Biochemist: The target is the probable glycine cleavage system H protein from Natronomonas pharaonis.

Its sequence is: MSFDVPADRRYLESHEWAQPDDDVVRVGITDFAQDELGDIVFVELPSVGDRIEHEAEFGVIESIKAVSDLYAPVSGEVVAVNDDLEDAPELVNDDPFGDGWLLEVEADGDDYESLLTADEYEAQIA

The starting minibinder is: SSEKYREFVSALSEIVRETKKEIKDKELLRKVHKRIMELVHENIDRLPPEEVLDKIEDFLKEAREKIPDFREDFEKIIKVVRRIREKLARR

In silico complex, binder last:
Amino acid sequence: MSFDVPADRRYLESHEWAQPDDDVVRVGITDFAQDELGDIVFVELPSVGDRIEHEAEFGVIESIKAVSDLYAPVSGEVVAVNDDLEDAPELVNDDPFGDGWLLEVEADGDDYESLLTADEYEAQIA
Amino acid sequence: SSEKYREFVSALSEIVRETKKEIKDKELLRKVHKRIMELVHENIDRLPPEEVLDKIEDFLKEAREKIPDFREDFEKIIKVVRRIREKLARR
């Protein structure tokens, strides 16, 4: 039917979202992406202190059906990782915009402004 | 059954976790992990979950014999697969 696409964040064409909160940007995958992937069994993420770069691979997400690279919506230092995903990777399926978040970045550029708005992203996946 | 499928997804996550825990050689880990996921992807729509687990176990046993330096590591992973297989077989 239709997928949820919250307006309070922006999106990469590769289906990652970025949600700013003060100086920290939270990153995850969309409802569309988790549906396309199917049941998720493993998520490989960088460590706190690692750096990620806009549109570069930062991790891997694996489902019963497929393996997909994760691309960074913004550049910066990783300041938090969702440790719940080690034992409960299905959180990404169940709550992709909430408890299924992947990591948080202290962003150090203006990459967020180049990301798709919710309306632009919704048009892409339609 | 969908209950068996959901149990299999959880089981696969546990098997993947154990594999990454036990195999410290990064190149071997990549190959073993890739093969496990290939077996799942090739068979999940064709076979019942317990038969997919059987294929994973058979692969791990073969790897154990071909790569004796990692015999103990493979034995630990095989034990997890067998425990899960027994749980899925009980009704």
């Amino acid at each position: 039917m239709s997928f949820d696409v919250p307006a309070d964040r922006r999106y990469l064409e590769s289906h990652e979202w970025a949600q700013p909160d003060d100086d920290v940007v939270r990153v995850g995958i969309t409802d569309f992406a988790q549906d396309e992937l199917g049941d998720i069994v493993f998520v490989e993420l960088p460590s706190v202190g690692d750096r990620i770069e806009h549109e570069a691979e930062f991790g891997v997400i694996e489902s019963i059906k497929a393996v997909s690279d994760l691309y960074a919506p913004v550049s910066g230092e990783v300041v938090a990782v969702n440790d719940d995903l080690e034992d409960a990777p299905e959180l990404v399926n169940d709550d992709p915009f909430g408890d299924g978040w992947l990591l948080e970045v202290e962003a150090d550029g203006d990459d967020y402004e180049s990301l798709l708005t919710a309306d632009e992203y919704e048009a892409q996946i339609a | 059954s969908s209950e068996k499928y959901r149990e299999f997804v959880s089981a696969l996550s546990e098997i993947v976790r154990e594999t990454k825990k036990e195999i410290k050689d990064k190149e071997l880990l990549r190959k073993v992990h890739k093969r496990i996921m290939e077996l799942v992807h090739e068979n999940i729509d064709r076979l019942p979950p317990e038969e997919v687990l059987d294929k994973i176990e058979d692969f791990l046993k073969e790897a154990r014999e071909k790569i004796p330096d990692f015999r103990e590591d493979f034995e630990k992973i095989i034990k997890v697969v067998r425990r899960i297989r027994e749980k899925l077989a009980r009704r």

Structural biologist: Every structure and outcome we discuss is a computed prediction, not a measurement.

Biochemist: What does S13I do in the binder's first helix?

Structural biologist: Computed binding goes up sharply. Serine touches target V41 and hydrogen-bonds to its backbone. Isoleucine gives up that bond but rests against both V41 and P89 of the target, and covering these nonpolar residues probably more than repays the loss. This mutant becomes the running best.

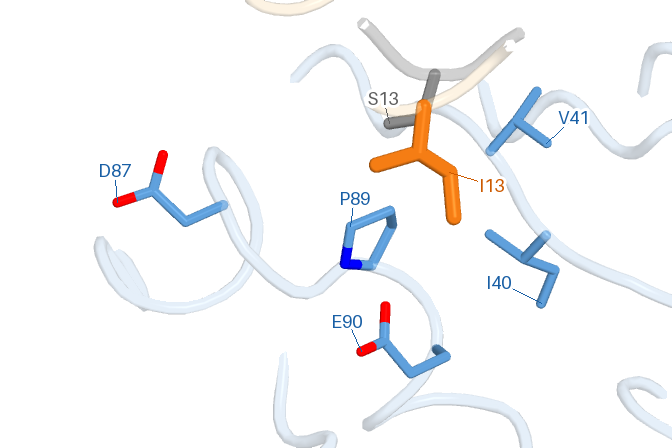
S13I near target I40, V41, D87, P89 and E90, with the old side chain gray, the new one orange and target residues blue. Only one of the repeated predictions is pictured each time, with dashes for its possible hydrogen bonds; the text counts only contacts that most of the models share.

Biochemist: And I13A/M37R on that background?

Structural biologist: Predicted affinity is far lower. Binder I13 and M37 both lean on target V41, and the mutant cannot be placed reliably, so its contacts are unknown. Stripping hydrophobic cover from that valine is a plausible cause, but neither substitution can be blamed alone.

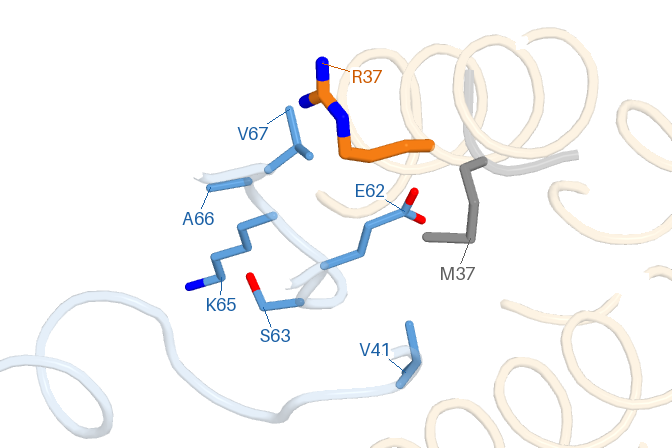
M37R with target V41, E62, S63, K65, A66 and V67.

Biochemist: How about K20Y/M37N?

Structural biologist: It underperforms in silico. Binder position 20 trades a salt bridge with target E86 for packing against F42 and hydrogen bonds to E44 and E62. Position 37 leaves target V41 and bonds to the backbone of S63 and A66. The binder shifts, and the new polar contacts apparently fail to make up for lost nonpolar ones.

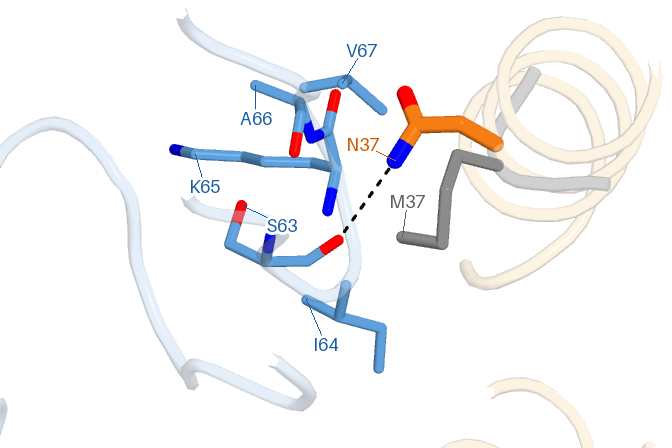
M37N with target S63, I64, K65, A66 and V67, the old binder superimposed on the new pose.

Biochemist: What happens with Y5W/R17H?

Structural biologist: Computed binding goes down. Tryptophan keeps tyrosine's contact with target I64 and adds a hydrogen bond to target D39. Histidine replaces arginine's salt bridge to target D87 with a hydrogen bond. Losing that charge pair may be the cost, though the two effects aren't separated.

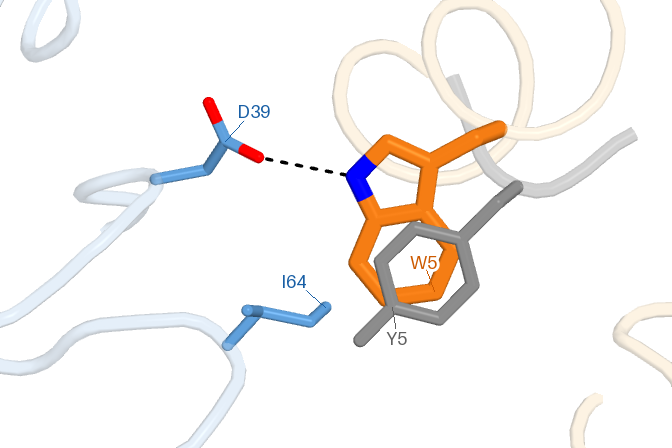
Y5W beside target D39 and I64.

Biochemist: What about introducing charges with I13R/M37D?

Structural biologist: Predicted affinity is much lower. Arginine still touches target V41 and P89, and adds a salt bridge to target E90. Aspartate, however, loses methionine's contact with target V41 and sits near the equally negative E62, while binder H33 loses its hydrogen bond to that glutamate. Repulsion and poorer hydrophobic cover could both contribute.

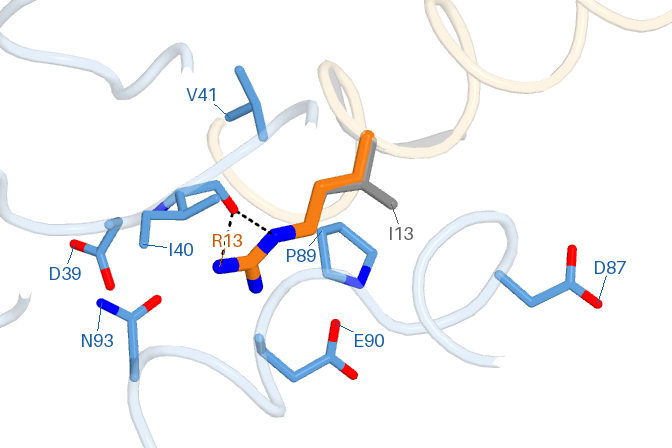
I13R among target D39, I40, V41, D87, P89, E90 and N93.

Biochemist: How does H41E fare, in the binder's second helix?

Structural biologist: It underperforms the running best in silico. Histidine lies against target K65 and A66 and hydrogen-bonds to the backbone of S63, whereas glutamate only grazes target I64 and K65. This stretch of backbone seems to want a hydrogen-bond donor, which a carboxylate cannot supply.

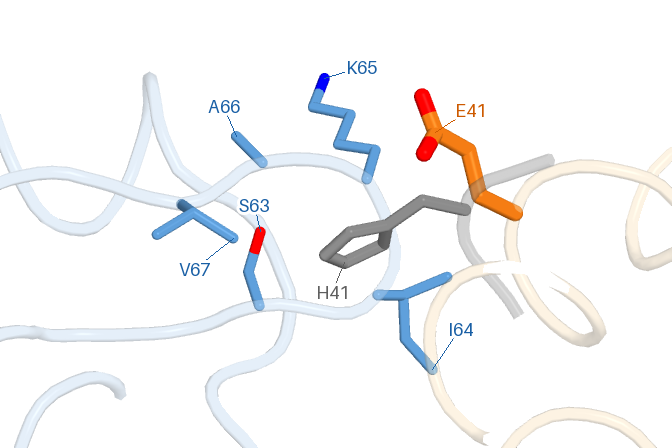
H41E facing target S63, I64, K65, A66 and V67.

Biochemist: And I44K, in the loop after that helix?

Structural biologist: Computed binding goes down. Lysine touches target I64 as isoleucine does, but binder F8 loses contact with that residue, and binder L12 with target V41. A flexible, charged side chain is probably a poorer partner for this hydrophobic cluster.

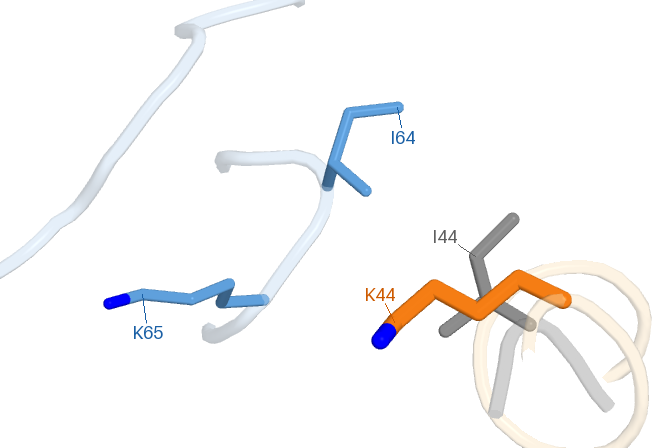
I44K next to target I64 and K65.

Biochemist: What comes of F8V/K20N?

Structural biologist: Predicted affinity is far lower. Phenylalanine reaches target I64, while the smaller valine makes no lasting contact. Asparagine touches target F42 in place of lysine's salt bridge to target E86. Binder V9 also comes away from target D39 and I64, suggesting that the start of the first helix sits less snugly.

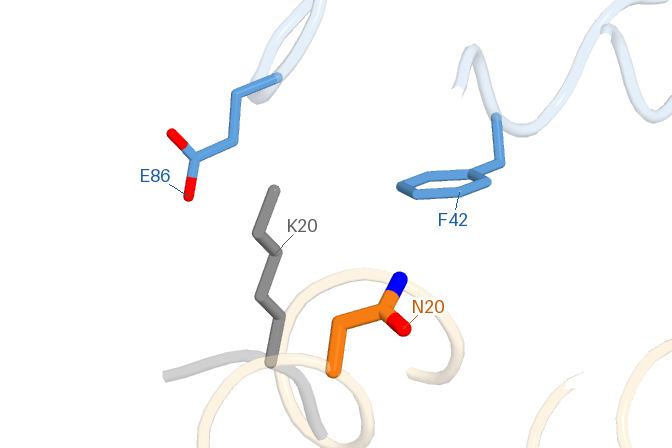
K20N with target F42 and E86.

Biochemist: How does V40M/H41K compare?

Structural biologist: Computed binding goes down steeply. Methionine makes fuller contact with target I64 than valine does. Lysine lies along target A66 and V67, but lacks histidine's hydrogen bond to the S63 backbone. That may matter, as may the packing lost by binder F8 and L12. The running best still carries only S13I.

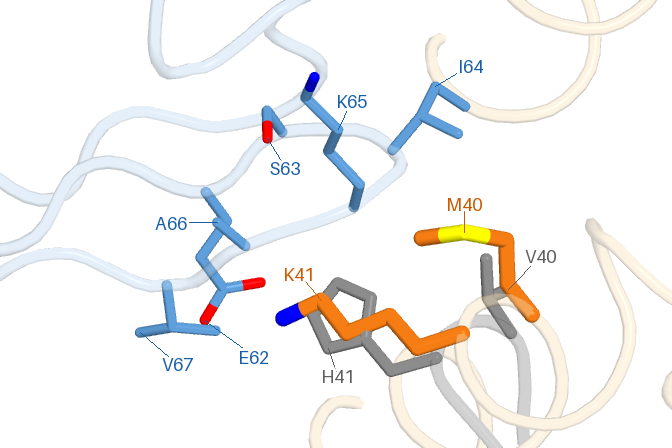
V40M and H41K with target E62, S63, I64, K65, A66 and V67.

Biochemist: What about K20E/H41R?

Structural biologist: It outperforms the running best in silico, and both substitutions carry forward. Arginine forms a salt bridge with target E62 and hydrogen-bonds to the target backbone at S63, I64 and A66, where histidine bonds only to S63. Glutamate touches target F42 and forfeits lysine's salt bridge to target E86. Arginine's several donors look like the source of the gain, although no mutant isolates that substitution.

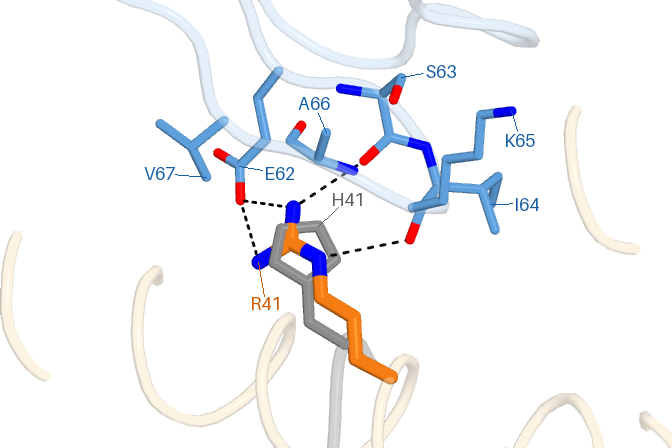
H41R facing target E62, S63, I64, K65, A66 and V67.

Biochemist: What does Y5R do from there?

Structural biologist: Predicted affinity is lower. In the running best, tyrosine rests on target D39 and hydrogen-bonds to it. Arginine might be expected to pair with that aspartate, yet it settles on no target residue. The rigid ring may hold its donor in place better.

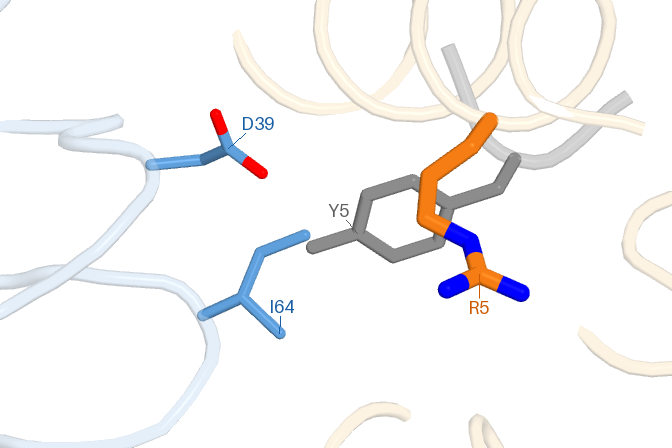
Y5R with target D39 and I64.

Biochemist: And H33R/M37R?

Structural biologist: Computed binding goes down a long way. Both arginines form salt bridges with target E62, and binder R33 adds one to target E44. But binder R41 loses its bridge to E62 and its bond to the target S63 backbone, and methionine's contact with target V41 disappears. The arginines seem to compete for one glutamate at the expense of existing contacts.

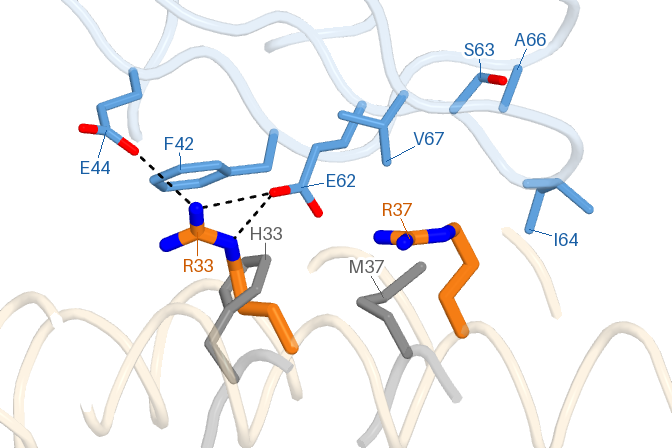
H33R and M37R with target F42, E44, E62, S63, I64, A66 and V67.

Biochemist: How does V16M/H33V do?

Structural biologist: Predicted affinity is higher, making this the running best. Methionine keeps position 16 against target F42. Valine at 33 drops histidine's hydrogen bond to target E62 but touches both that residue and F42. More nonpolar surroundings may suit the phenylalanine, though the credit belongs to the pair. The gain comes despite binder E20 now lying near the like-charged target E86.

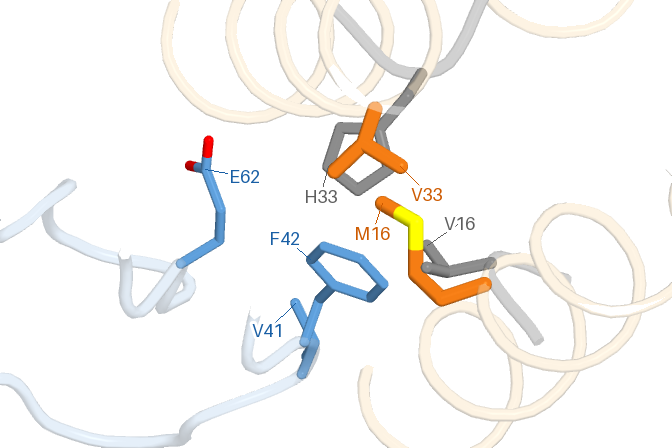
V16M and H33V with target V41, F42 and E62.

Biochemist: What is the effect of V9Y/M16L?

Structural biologist: Computed binding is about unchanged, so neither is kept. Tyrosine retains valine's contacts with target D39 and I64, adds I40, V41 and E90, and hydrogen-bonds to the I40 backbone. Leucine touches target V41 as well as F42. The wider footprint brings no evident benefit, though opposing effects could be cancelling.

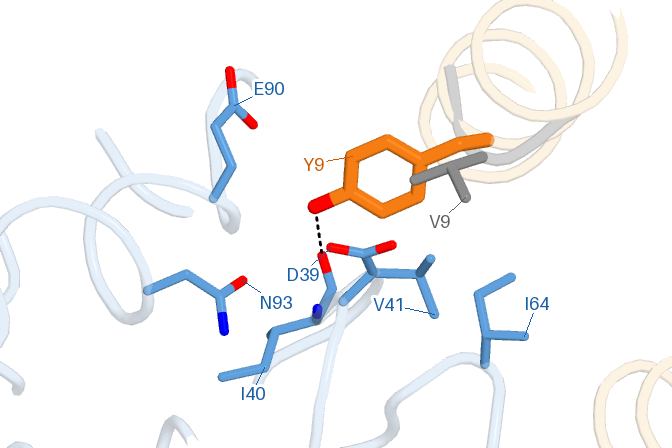
V9Y among target D39, I40, V41, I64, E90 and N93.

Biochemist: What happens with R17G?

Structural biologist: It underperforms by a wide margin in silico. Arginine lies against target D87 and forms a salt bridge with it; with glycine, no trustworthy arrangement of the complex emerges. Glycine removes the charge pair and also tends to destabilize helices, so either effect could be responsible.

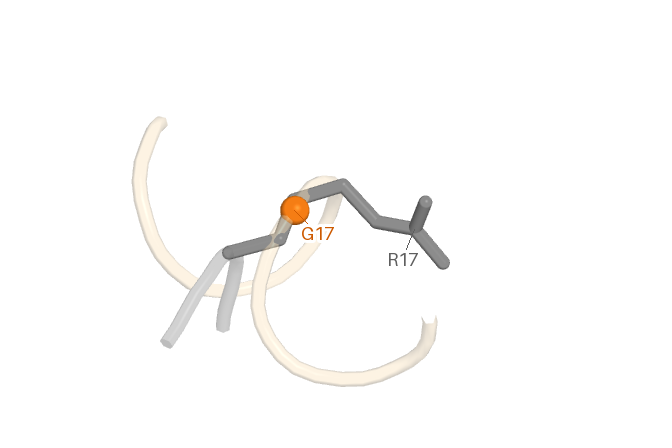
R17G with the old binder superimposed on the new pose and no target residue near enough to draw.

Biochemist: And V9M?

Structural biologist: Predicted affinity is lower. Methionine keeps valine's contacts with target D39 and I64 and also reaches target V41. The contacts don't explain the decline.

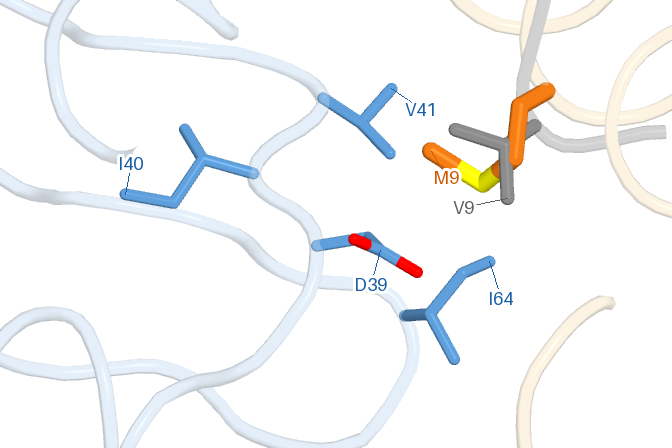
V9M beside target D39, I40, V41 and I64.

Biochemist: What about D73E, in the binder's fourth helix?

Structural biologist: Computed binding stays about level, and the running best is retained. Neither side chain engages the target persistently, so a swap that preserves the charge presumably has little to alter.

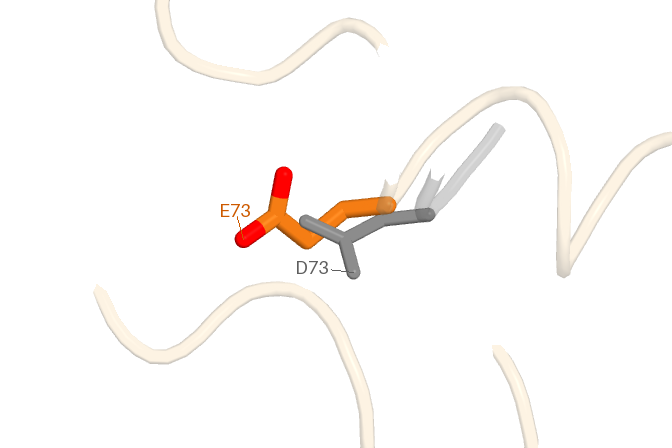
D73E, with no target residue near enough to draw.

Biochemist: How does I13E fare?

Structural biologist: Computed binding goes down. Glutamate still touches target V41 and P89, but brings a negative charge close to target E90. Binder R17 also exchanges its salt bridge with target D87 for a backbone hydrogen bond. An acid probably suits this nonpolar patch and its acidic rim less well than isoleucine does.

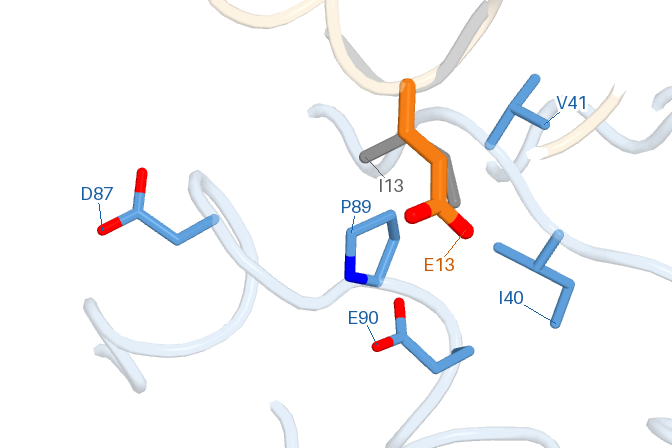
I13E near target I40, V41, D87, P89 and E90.

Biochemist: Which design comes out best overall?

Structural biologist: The one carrying S13I/V16M/K20E/H33V/H41R. Its predicted affinity is far higher than the starting design's, and its interface is modelled with confidence.

Its sequence is: SSEKYREFVSALIEIMRETEKEIKDKELLRKVVKRIMELVRENIDRLPPEEVLDKIEDFLKEAREKIPDFREDFEKIIKVVRRIREKLARR

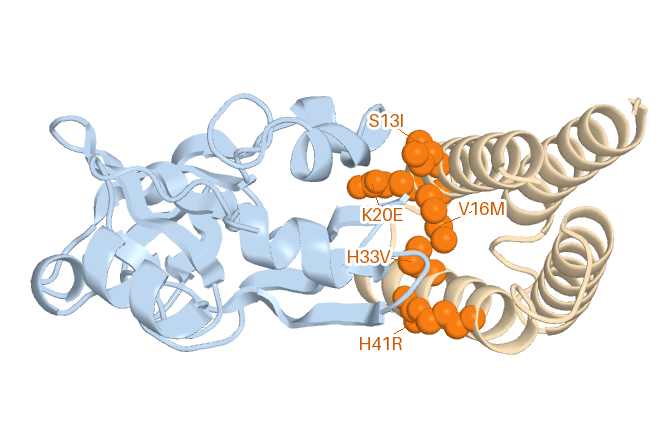
The whole final complex, with the target pale blue, the binder pale orange and side chains that differ from the start as orange spheres.

Biochemist: So what does this target want from a binder?

Structural biologist: The predictions favor a hydrophobic center over target V41, F42, I64 and P89. The clearest case is isoleucine at binder position 13, spanning target V41 and P89. Binder M16 and V33 are favored as a pair around target F42, and I44 is preferred to lysine against target I64. Binder M37 covers target V41, and every mutant with a polar or charged residue there does worse in silico, though each also carries another substitution.

Around that center, the predictions favor well-placed donors: binder Y5 for target D39, R17 for target D87, and R41, which arrives together with E20, for target E62 and the neighboring backbone. They disfavor acids at binder positions 13 and 41, glycine at 17, and extra arginines crowding target E62. Although the site is acidic, added positive charge does not reliably raise computed binding, and neither does enlarging binder V9 to reach more of the target.